# Designing a minibinder for a Peptoniphilus peptidase C39-like protein

The target is a peptidase C39-like domain-containing protein from Peptoniphilus, and the sequence shown may be just one domain of it.

Target sequence: MEKNRIANLDTYVEKTYPGARLIESSDLELPDFLQRDFQDSHNNCTIASLTRLINYYFKDKDKFEIYDEVFGIAKKNGYFKSIGTLPIMISHIANSYFKKNKIAIRARGIYLGNFYSHVKDEIDNFRPLLMNLGSGYYKNHSLVVSGYSIYRFRGMKLKFLHVYDGWNKSKSYIDYNDLRGFMKLPIFSYNVFSVDILEDL

Starting minibinder, 80 residues: MDYEIFTMILKYKGFIFKLLVARNKDEDTFKIAGLMYISDKEISDEEFEKILEELKQLKDEILKAIKEAYDKGENEIIIN

Predicted structure:
């Protein structure tokens, strides 16, 4: 997995895959804030990511109020100061928030399968995702996936993710082509969010 | 693909919802990306789920109303 932050995708692609050409891209604009912008920011990457996702859907809501409510739920449901939030509890935390606030969105965790095709489908339907990463620059980190880019290189498709990582003010990028290897587990899981009245789950 | 994302108010049977709407500029088509109940009136979980099921049955009417409101520069739609 790439060990350095990718801050400029075109520059990275030109250097790493000379002659690659962009063939498809999609990107959602989300609120851009840092994990350290919140009080009680210890191991808060999941809580900050959930706050960003909720604030995408409801931009009028104050991010600090969203954060405080999500954090209150998480403290009772799999958040630990020393290690952060258990990935298996993320959808429950989100769904508890949605139920309390009468929001018609349901979160679901995905732990196996072809993650890139699911990411592309979600982004194409205006749904950013929460993703949990186990290696590389984002080792043991939760972030929000907001987009994707596909390049053509020597007859192959190269796949990239656009992310809000909570560490940096601008978007960052992930080289998905470097995430392979069963024993490396570079992507641990992700969570998808769907509106009940538009689609069956 | 060119998109714009904005909010609208949906009124249905005296209930008030905030919608997050996405518009595909190339096709001039609309999707509902989010929905939240915002009325001051308390509702039970059972009543809320019933209303959501009714709105699901009205999806095409809601999307048509969204387009009509958008074309008029309005941010509110009413479904009866």
């Amino acid at each position: 997995m790439e060990k350095n932050r990718i801050a400029n995708l075109d520059t990275y692609v030109e250097k790493t895959y000379p002659g690659a050409r962009l063939i498809e891209s999609s990107d959602l604009e989300l609120p851009d804030f840092l994990q350290r912008d919140f009080q009680d920011s210890h191991n808060n990457c999941t809580i900050a990511s959930l706050t960003r996702l909720i604030n995408y859907y409801f931009k009028d809501k104050d991010k600090f109020e969203i954060y405080d409510e999500v954090f209150g739920i998480a403290k009772k449901n799999g958040y630990f100061k020393s290690i952060g939030t258990l990935p298996i509890m993320i959808s429950h935390i989100a769904n508890s928030y949605f139920k309390k606030n009468k929001i018609a969105i349901r979160a679901r965790g995905i732990y196996l399968g072809n993650f890139y095709s699911h990411v592309k489908d979600e982004i194409d339907n205006f749904r950013p995702l929460l993703m949990n990463l186990g290696s590389g620059y984002y080792k043991n980190h939760s972030l929000v996936v907001s987009g994707y880019s596909i390049y053509r290189f020597r007859g192959m498709k190269l796949k990239f993710l656009h992310v809000y990582d909570g560490w940096n003010k601008s978007k960052s990028y992930i080289d998905y082509n470097d995430l392979r290897g069963f024993m490396k587990l570079p992507i641990f899981s992700y969570n998808v969010f769907s509106v009940d009245i538009l689609e069956d789950l | 693909m060119d998109y714009e994302i904005f909010t609208m108010i949906l009124k249905y049977k005296g209930f008030i919802f905030k919608l997050l709407v996405a518009r595909n500029k190339d096709e001039d088509t609309f999707k509902i990306a989010g929905l939240m109940y915002i009325s001051d009136k308390e509702i039970s979980d059972e009543e809320f789920e019933k209303i959501l099921e009714e709105l699901k049955q009205l999806k095409d009417e809601i999307l048509k109303a969204i387009k009509e409101a958008y074309d008029k520069g309005e941010n509110e739609i009413i479904i009866n």

The site includes a target loop from Lys102 to Ile105, the aromatic residues Tyr56, Tyr57, Phe58 and Phe126, and a helix carrying Ile197 and Leu198. The binder meets it with three strands and a helix.

All structures and binding outcomes here are computed rather than measured. Each design makes one or two swaps in the template, meaning the best design so far, and is compared with it.

## Design 1: Y3T and E49Q

Would ordering Y3T with E49Q give me a better binder than I have now?

Prediction: No, a worse binder.

In the template, binder Tyr3 rests against target Phe126, and binder Glu49 forms a salt bridge with target Arg106 while lying near the like-charged Asp196. The new design has no reliable placement on the target. Losing the ring or the salt bridge could matter, but their effects cannot be separated.

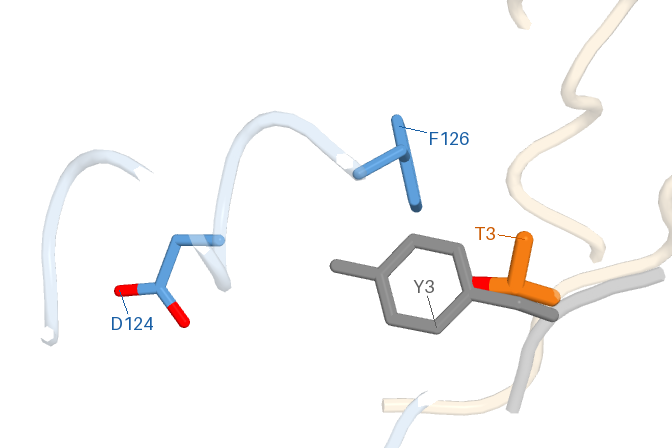
Y3T near target Asp124 and Phe126, with the old side chain gray, the new one orange and target residues blue. Here and below, any dashes link polar atoms that lie close in one sampled model; the description keeps to bonds found in a majority of the models.

## Design 2: K18Q

Could K18Q cost the binder some of its modelled grip on the target?

Prediction: No, the grip tightens.

Lys18, on the binder's second strand, forms a salt bridge with target Asp60, whereas glutamine only grazes target Phe58 and Asp60. These contacts do not explain the gain. K18Q joins the template.

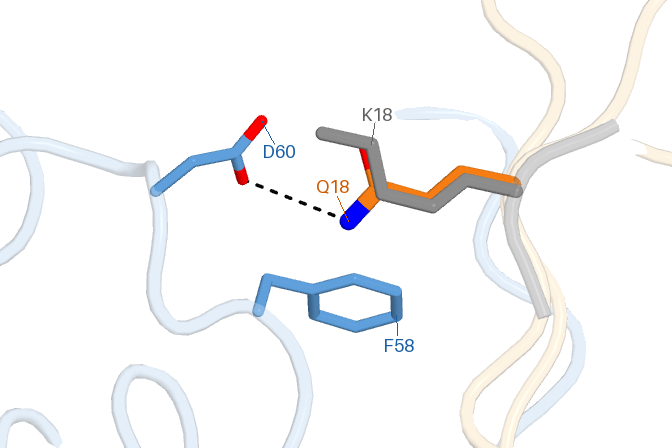
K18Q beside target Phe58 and Asp60.

## Design 3: L52S

Would you expect L52S to help this binder engage the target?

Prediction: No, it should greatly hinder engagement.

Leu52, on the binder's helix, nestles against target Ala104 and Ile197. With serine, the bound arrangement becomes uncertain. A small polar side chain probably cannot cover this hydrophobic patch.

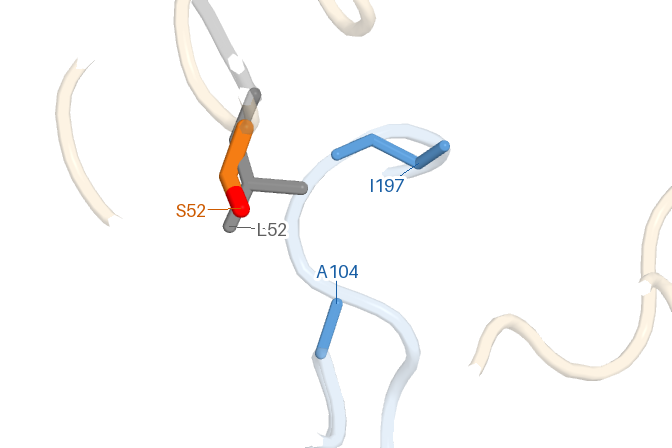
L52S with target Ala104 and Ile197.

## Design 4: A22T and L35A

What do A22T and L35A do to the binder's predicted affinity?

Prediction: They lower it sharply.

Binder Ala22, on the second strand, touches target Phe126. Binder Leu35, on the third, contacts target Ala104 and Ile197 and shares a backbone hydrogen bond with Ala104. The swaps leave no dependable model of the complex. Crowding at 22, a cavity at 35 or both could be responsible.

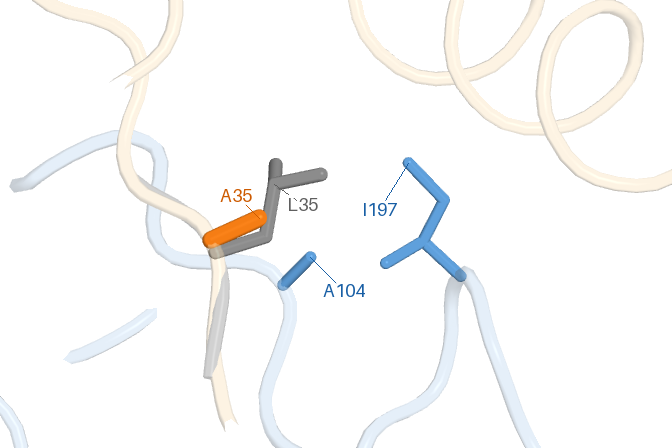
L35A with target Ala104 and Ile197.

## Design 5: L20W

Would ordering L20W give me a better binder?

Prediction: No, a far worse binder.

Leu20, on the binder's second strand, lies against target Tyr56 and Tyr57. The tryptophan version finds no convincing fit, perhaps because its double ring is too large for the space beside them.

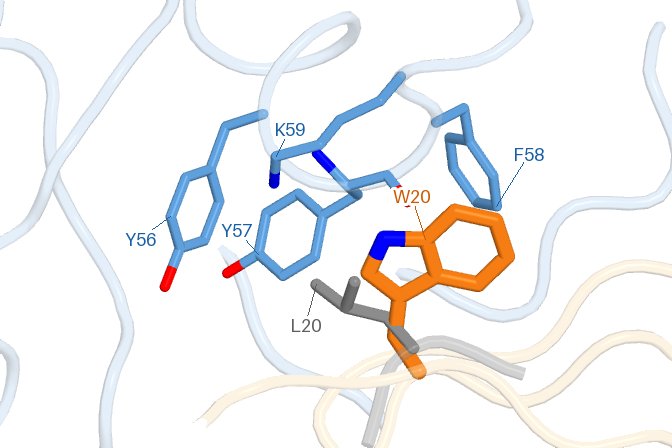
L20W beside target Tyr56, Tyr57, Phe58 and Lys59.

## Design 6: F48M

Could F48M cost the binder some of its modelled grip?

Prediction: Yes, the grip loosens greatly.

Phe48, on the binder's helix, leans on target Lys102. With methionine, the binder's position is unresolved. A flat, rigid ring may support the lysine's hydrocarbon stem better than a flexible chain does.

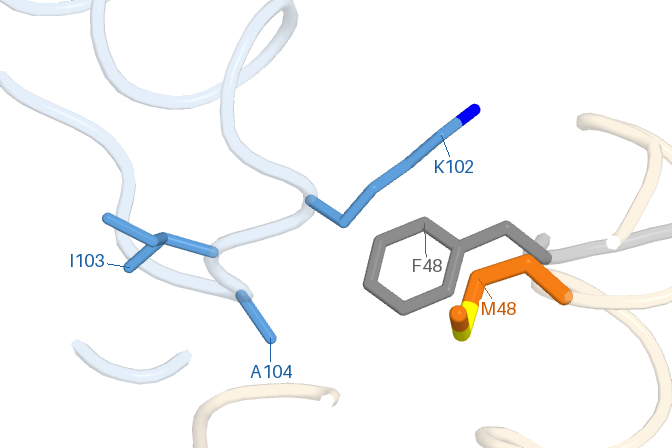
F48M near target Lys102, Ile103 and Ala104.

## Design 7: L20I

Would you expect L20I to help this binder engage the target?

Prediction: No, it should hinder engagement.

Binder Leu20 contacts target Tyr56 and Tyr57, while isoleucine shifts to Tyr57 and Phe58. Branching nearer the backbone may draw it away from Tyr56. A new hydrogen bond from binder Tyr3 to the backbone of target Glu29 apparently does not compensate.

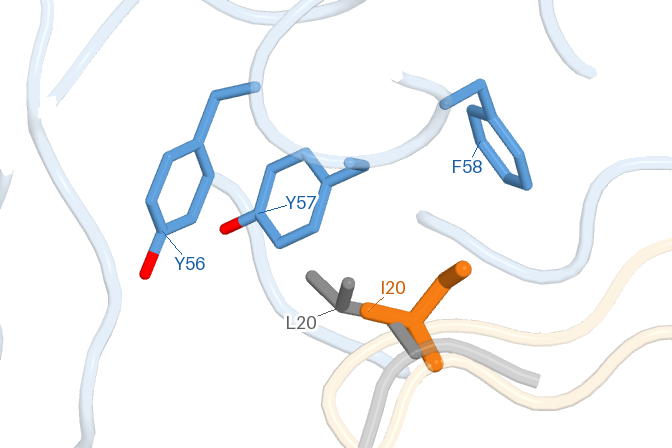
L20I beside target Tyr56, Tyr57 and Phe58.

## Design 8: L20F

What does L20F do to the binder's predicted affinity?

Prediction: It lowers it.

Phenylalanine keeps leucine's contacts with target Tyr56 and Tyr57, and binder Lys59 now reaches target Leu201. The contacts offer no clear reason for the decline, though the larger ring may fit less comfortably.

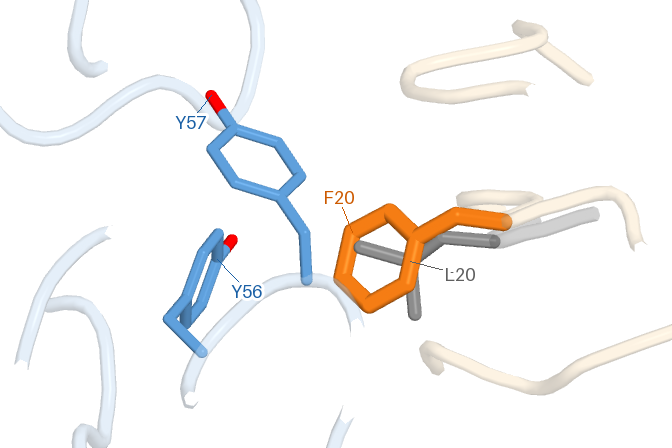
L20F beside target Tyr56 and Tyr57.

## Design 9: I43W

Would ordering I43W give me a better binder than the template?

Prediction: No, a much worse binder.

Ile43 sits in a binder loop and only brushes target Lys102. With tryptophan, no trustworthy complex emerges. So faint a contact explains little, but the added bulk might disturb the loop.

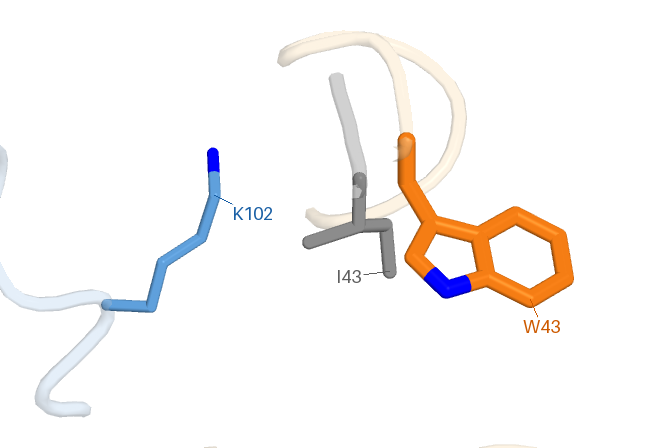
I43W near target Lys102.

## Design 10: Y3R and I32L

Could Y3R with I32L cost the binder some of its modelled grip?

Prediction: Yes, the grip loosens.

Tyr3, on the binder's first strand, hydrogen-bonds to the backbone of target Asp27 and touches Leu28 and Phe126. Arginine keeps only the Phe126 contact and bonds to target Ser26. At binder position 32, isoleucine meets target Leu198, while leucine also reaches Ile197 and Leu201. Binder Lys59 gains contact with target Leu201 too. Losing the tyrosine may outweigh these additions, but neither swap is tested alone.

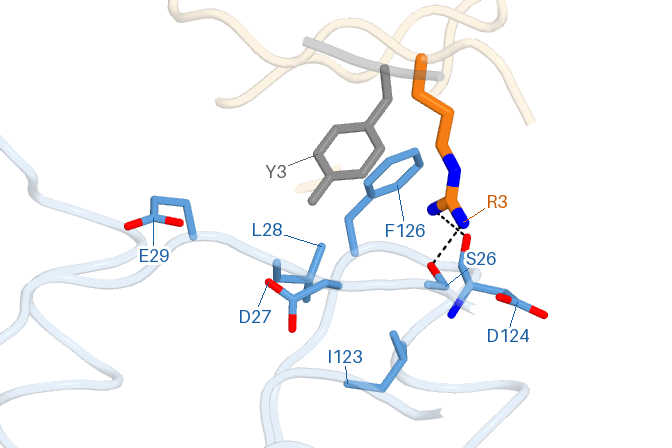
Y3R among target residues including Ser26, Asp27, Leu28 and Phe126.

## Design 11: D45N

Would you expect D45N to help this binder engage the target?

Prediction: Yes, it should help.

Asp45, on the binder's helix, forms salt bridges with target Lys99 and Lys102. Asparagine instead rests against Lys99 and hydrogen-bonds to Lys102, while binder Phe48 gains contact with target Ile103. A neutral amide may keep a polar link while shedding water more easily than a charged group. D45N joins K18Q in the template.

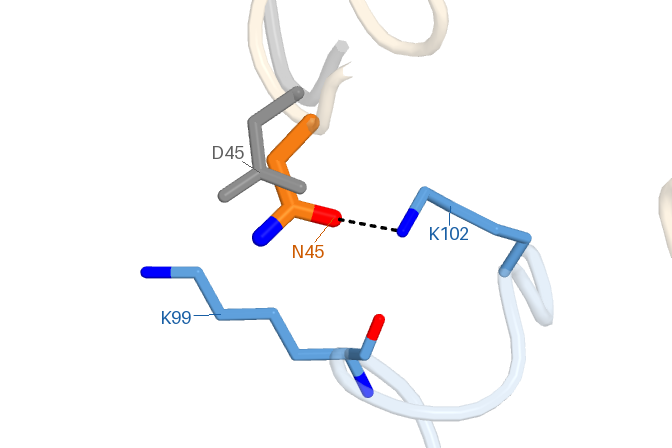
D45N with target Lys99 and Lys102.

## Design 12: L55Y

What does L55Y do to the binder's predicted affinity?

Prediction: It lowers it.

Leu55, on the binder's helix, has no lasting contact with the target. Tyrosine reaches target Leu201, but binder Asn45 loses contact with target Lys99. The larger side chain may nudge the helix out of position.

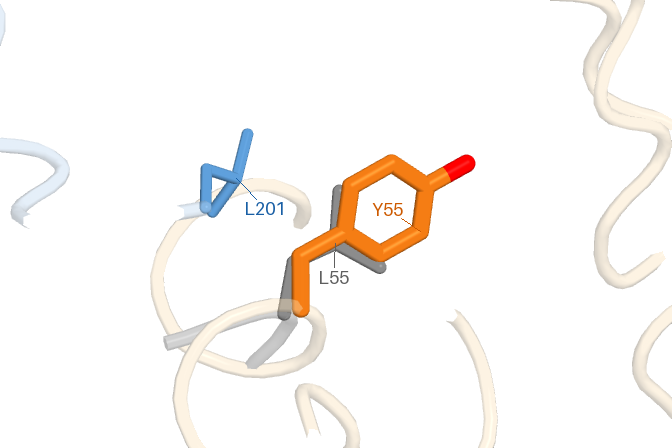
L55Y near target Leu201.

## Design 13: L35Q

Would ordering L35Q give me a better binder?

Prediction: No, a far worse binder.

Binder Leu35 meets target Ala104 through both packing and a backbone hydrogen bond. With glutamine, the binder cannot be placed reliably. A polar amide probably suits this nonpolar spot poorly.

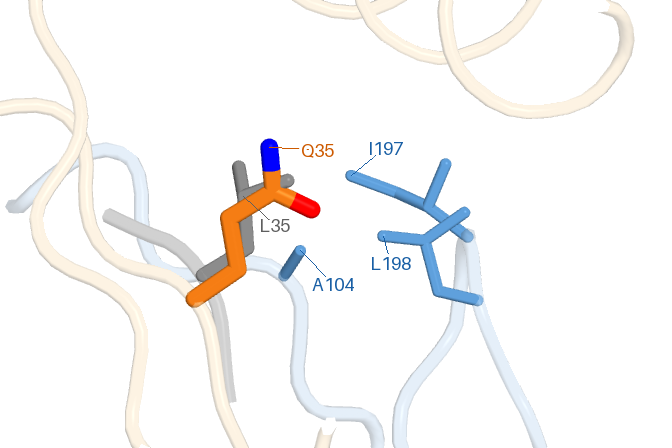
L35Q near target Ala104, Ile197 and Leu198.

## Design 14: L35I

Could L35I cost the binder some of its modelled grip?

Prediction: Yes, the grip loosens greatly.

Isoleucine preserves the backbone hydrogen bond with target Ala104 but loses leucine's packing against it. Since the two side chains are isomers, this position seems to need leucine's shape as well as its hydrophobicity.

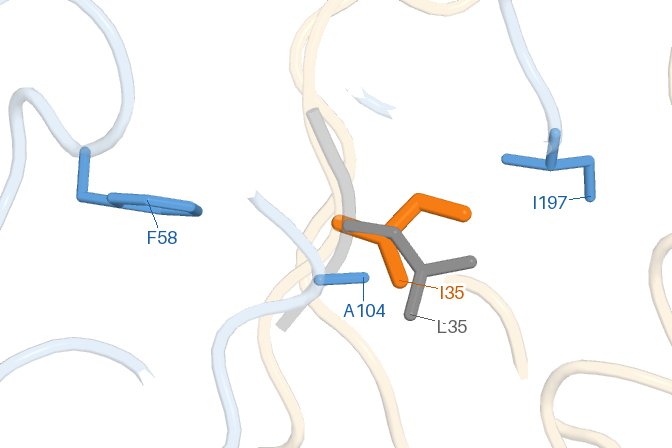
L35I near target Phe58, Ala104 and Ile197.

## Design 15: N45I

Would you expect N45I to help this binder engage the target?

Prediction: No, it should hinder engagement.

Isoleucine touches target Lys99 and Lys102 but cannot make asparagine's side-chain hydrogen bond to Lys102. Binder Ile43 gains packing and a backbone hydrogen bond with that lysine, apparently too little to compensate. Position 45 seems to favor a polar, uncharged group.

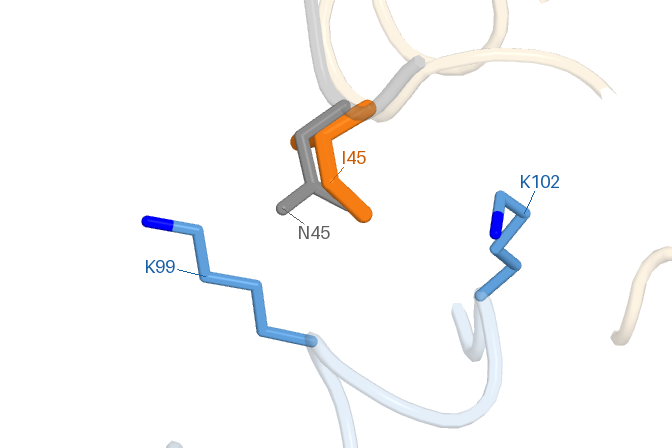
N45I with target Lys99 and Lys102.

## Design 16: L20H and A33T

What do L20H and A33T do to the binder's predicted affinity?

Prediction: They raise it substantially.

Binder His20 retains leucine's contacts with target Tyr56 and Tyr57 and adds a hydrogen bond to the Tyr56 backbone. On the binder's third strand, Ala33 only skims target Tyr57, Ile105 and Val195, whereas threonine settles against Tyr57. Binder Tyr3 also gains a hydrogen bond to the backbone of target Glu29.

A compact polar ring at 20 and fuller packing at 33 could both contribute, so neither takes sole credit. Both swaps enter the template.

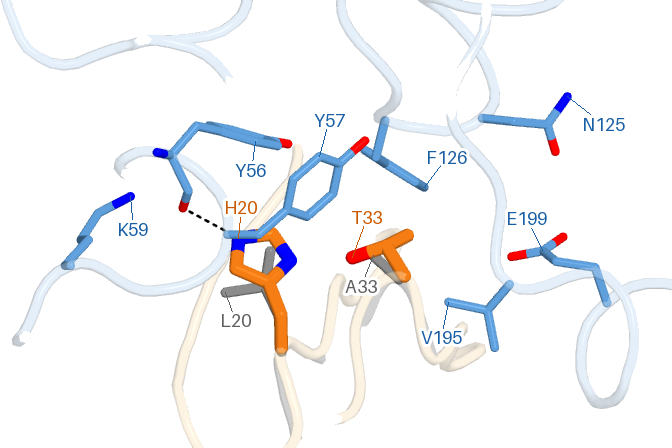
L20H and A33T among target residues including Tyr56, Tyr57, Phe126 and Val195.

## Design 17: I9T and H20Q

Would ordering I9T with H20Q give me a better binder than I have now?

Prediction: No, a worse binder.

Binder Gln20 hydrogen-bonds to the backbones of target Tyr56 and Tyr57 and still touches Tyr57, but lacks histidine's packing against Tyr56. Binder Thr33 shifts from target Tyr57 to Phe126. Position 9, on the binder's first strand, makes no persistent target contact in either form. The missing ring may matter, though I9T could also affect the binder's own fold.

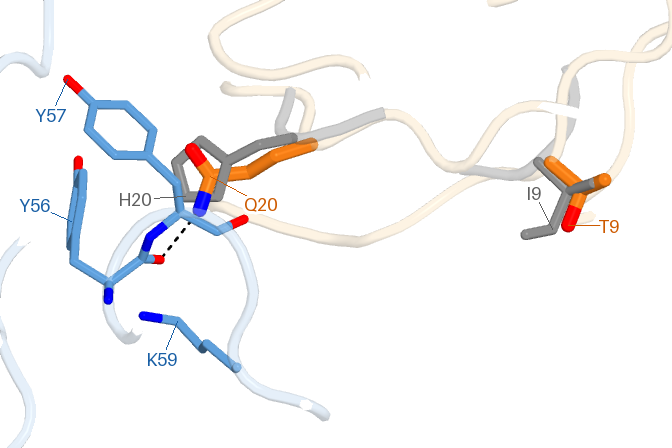
H20Q and I9T, shown with target Tyr56, Tyr57 and Lys59.

## Design 18: A22M

Could A22M cost the binder some of its modelled grip?

Prediction: Yes, the grip loosens greatly.

Methionine touches target Phe126, as alanine does. However, binder Met1 and Lys31 lose their packing against target Asp124 and Asn125, respectively, and binder Tyr3 loses its bond to target Glu29. The longer side chain probably wedges this part of the interface apart.

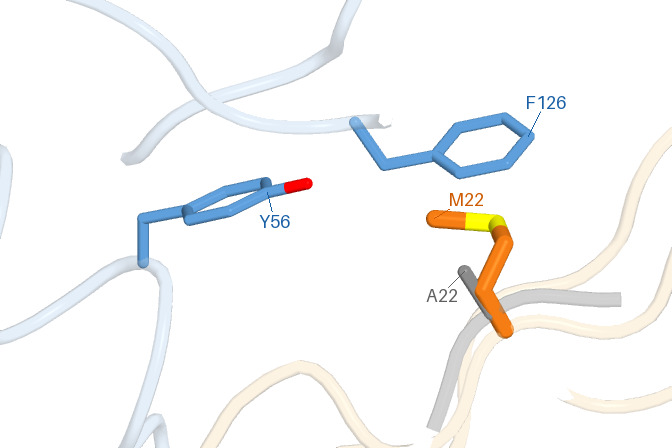
A22M near target Tyr56 and Phe126.

## The resulting binder

Design 16 is the best overall. It carries K18Q, L20H, A33T and D45N, has a confidently modelled interface, and is predicted to bind far better than the starting design.

Final sequence: MDYEIFTMILKYKGFIFQLHVARNKDEDTFKITGLMYISDKEISNEEFEKILEELKQLKDEILKAIKEAYDKGENEIIIN

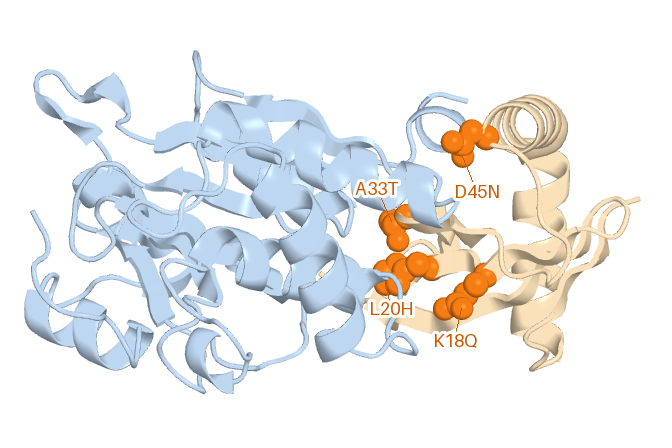
The whole final complex, with the target pale blue, the binder pale orange and side chains that differ from the start as orange spheres.

## What this target wants from a binder

The predictions favor a strand that pairs with the target's loop, through backbone hydrogen bonds from binder Leu35 and Tyr37 to target Ala104 and Lys102. Around it, they favor leucine at binder positions 35 and 52, by target Ala104 and Ile197, and phenylalanine at 48, against target Lys102 and Ile103.

At target Tyr56 and Tyr57, the preferred combination is binder His20 with Thr33, supplying packing and a hydrogen bond. Near target Phe126, the predictions favor a small alanine at binder position 22 and, less certainly, tyrosine at 3. Neutral amides at binder positions 18 and 45 fare better than the original salt-bridging residues.

The swaps to avoid, by these predictions, are added bulk at binder positions 22, 43 and 55, large rings or isoleucine at 20, polar side chains at 35 and 52, methionine at 48, and isoleucine at 35 or 45.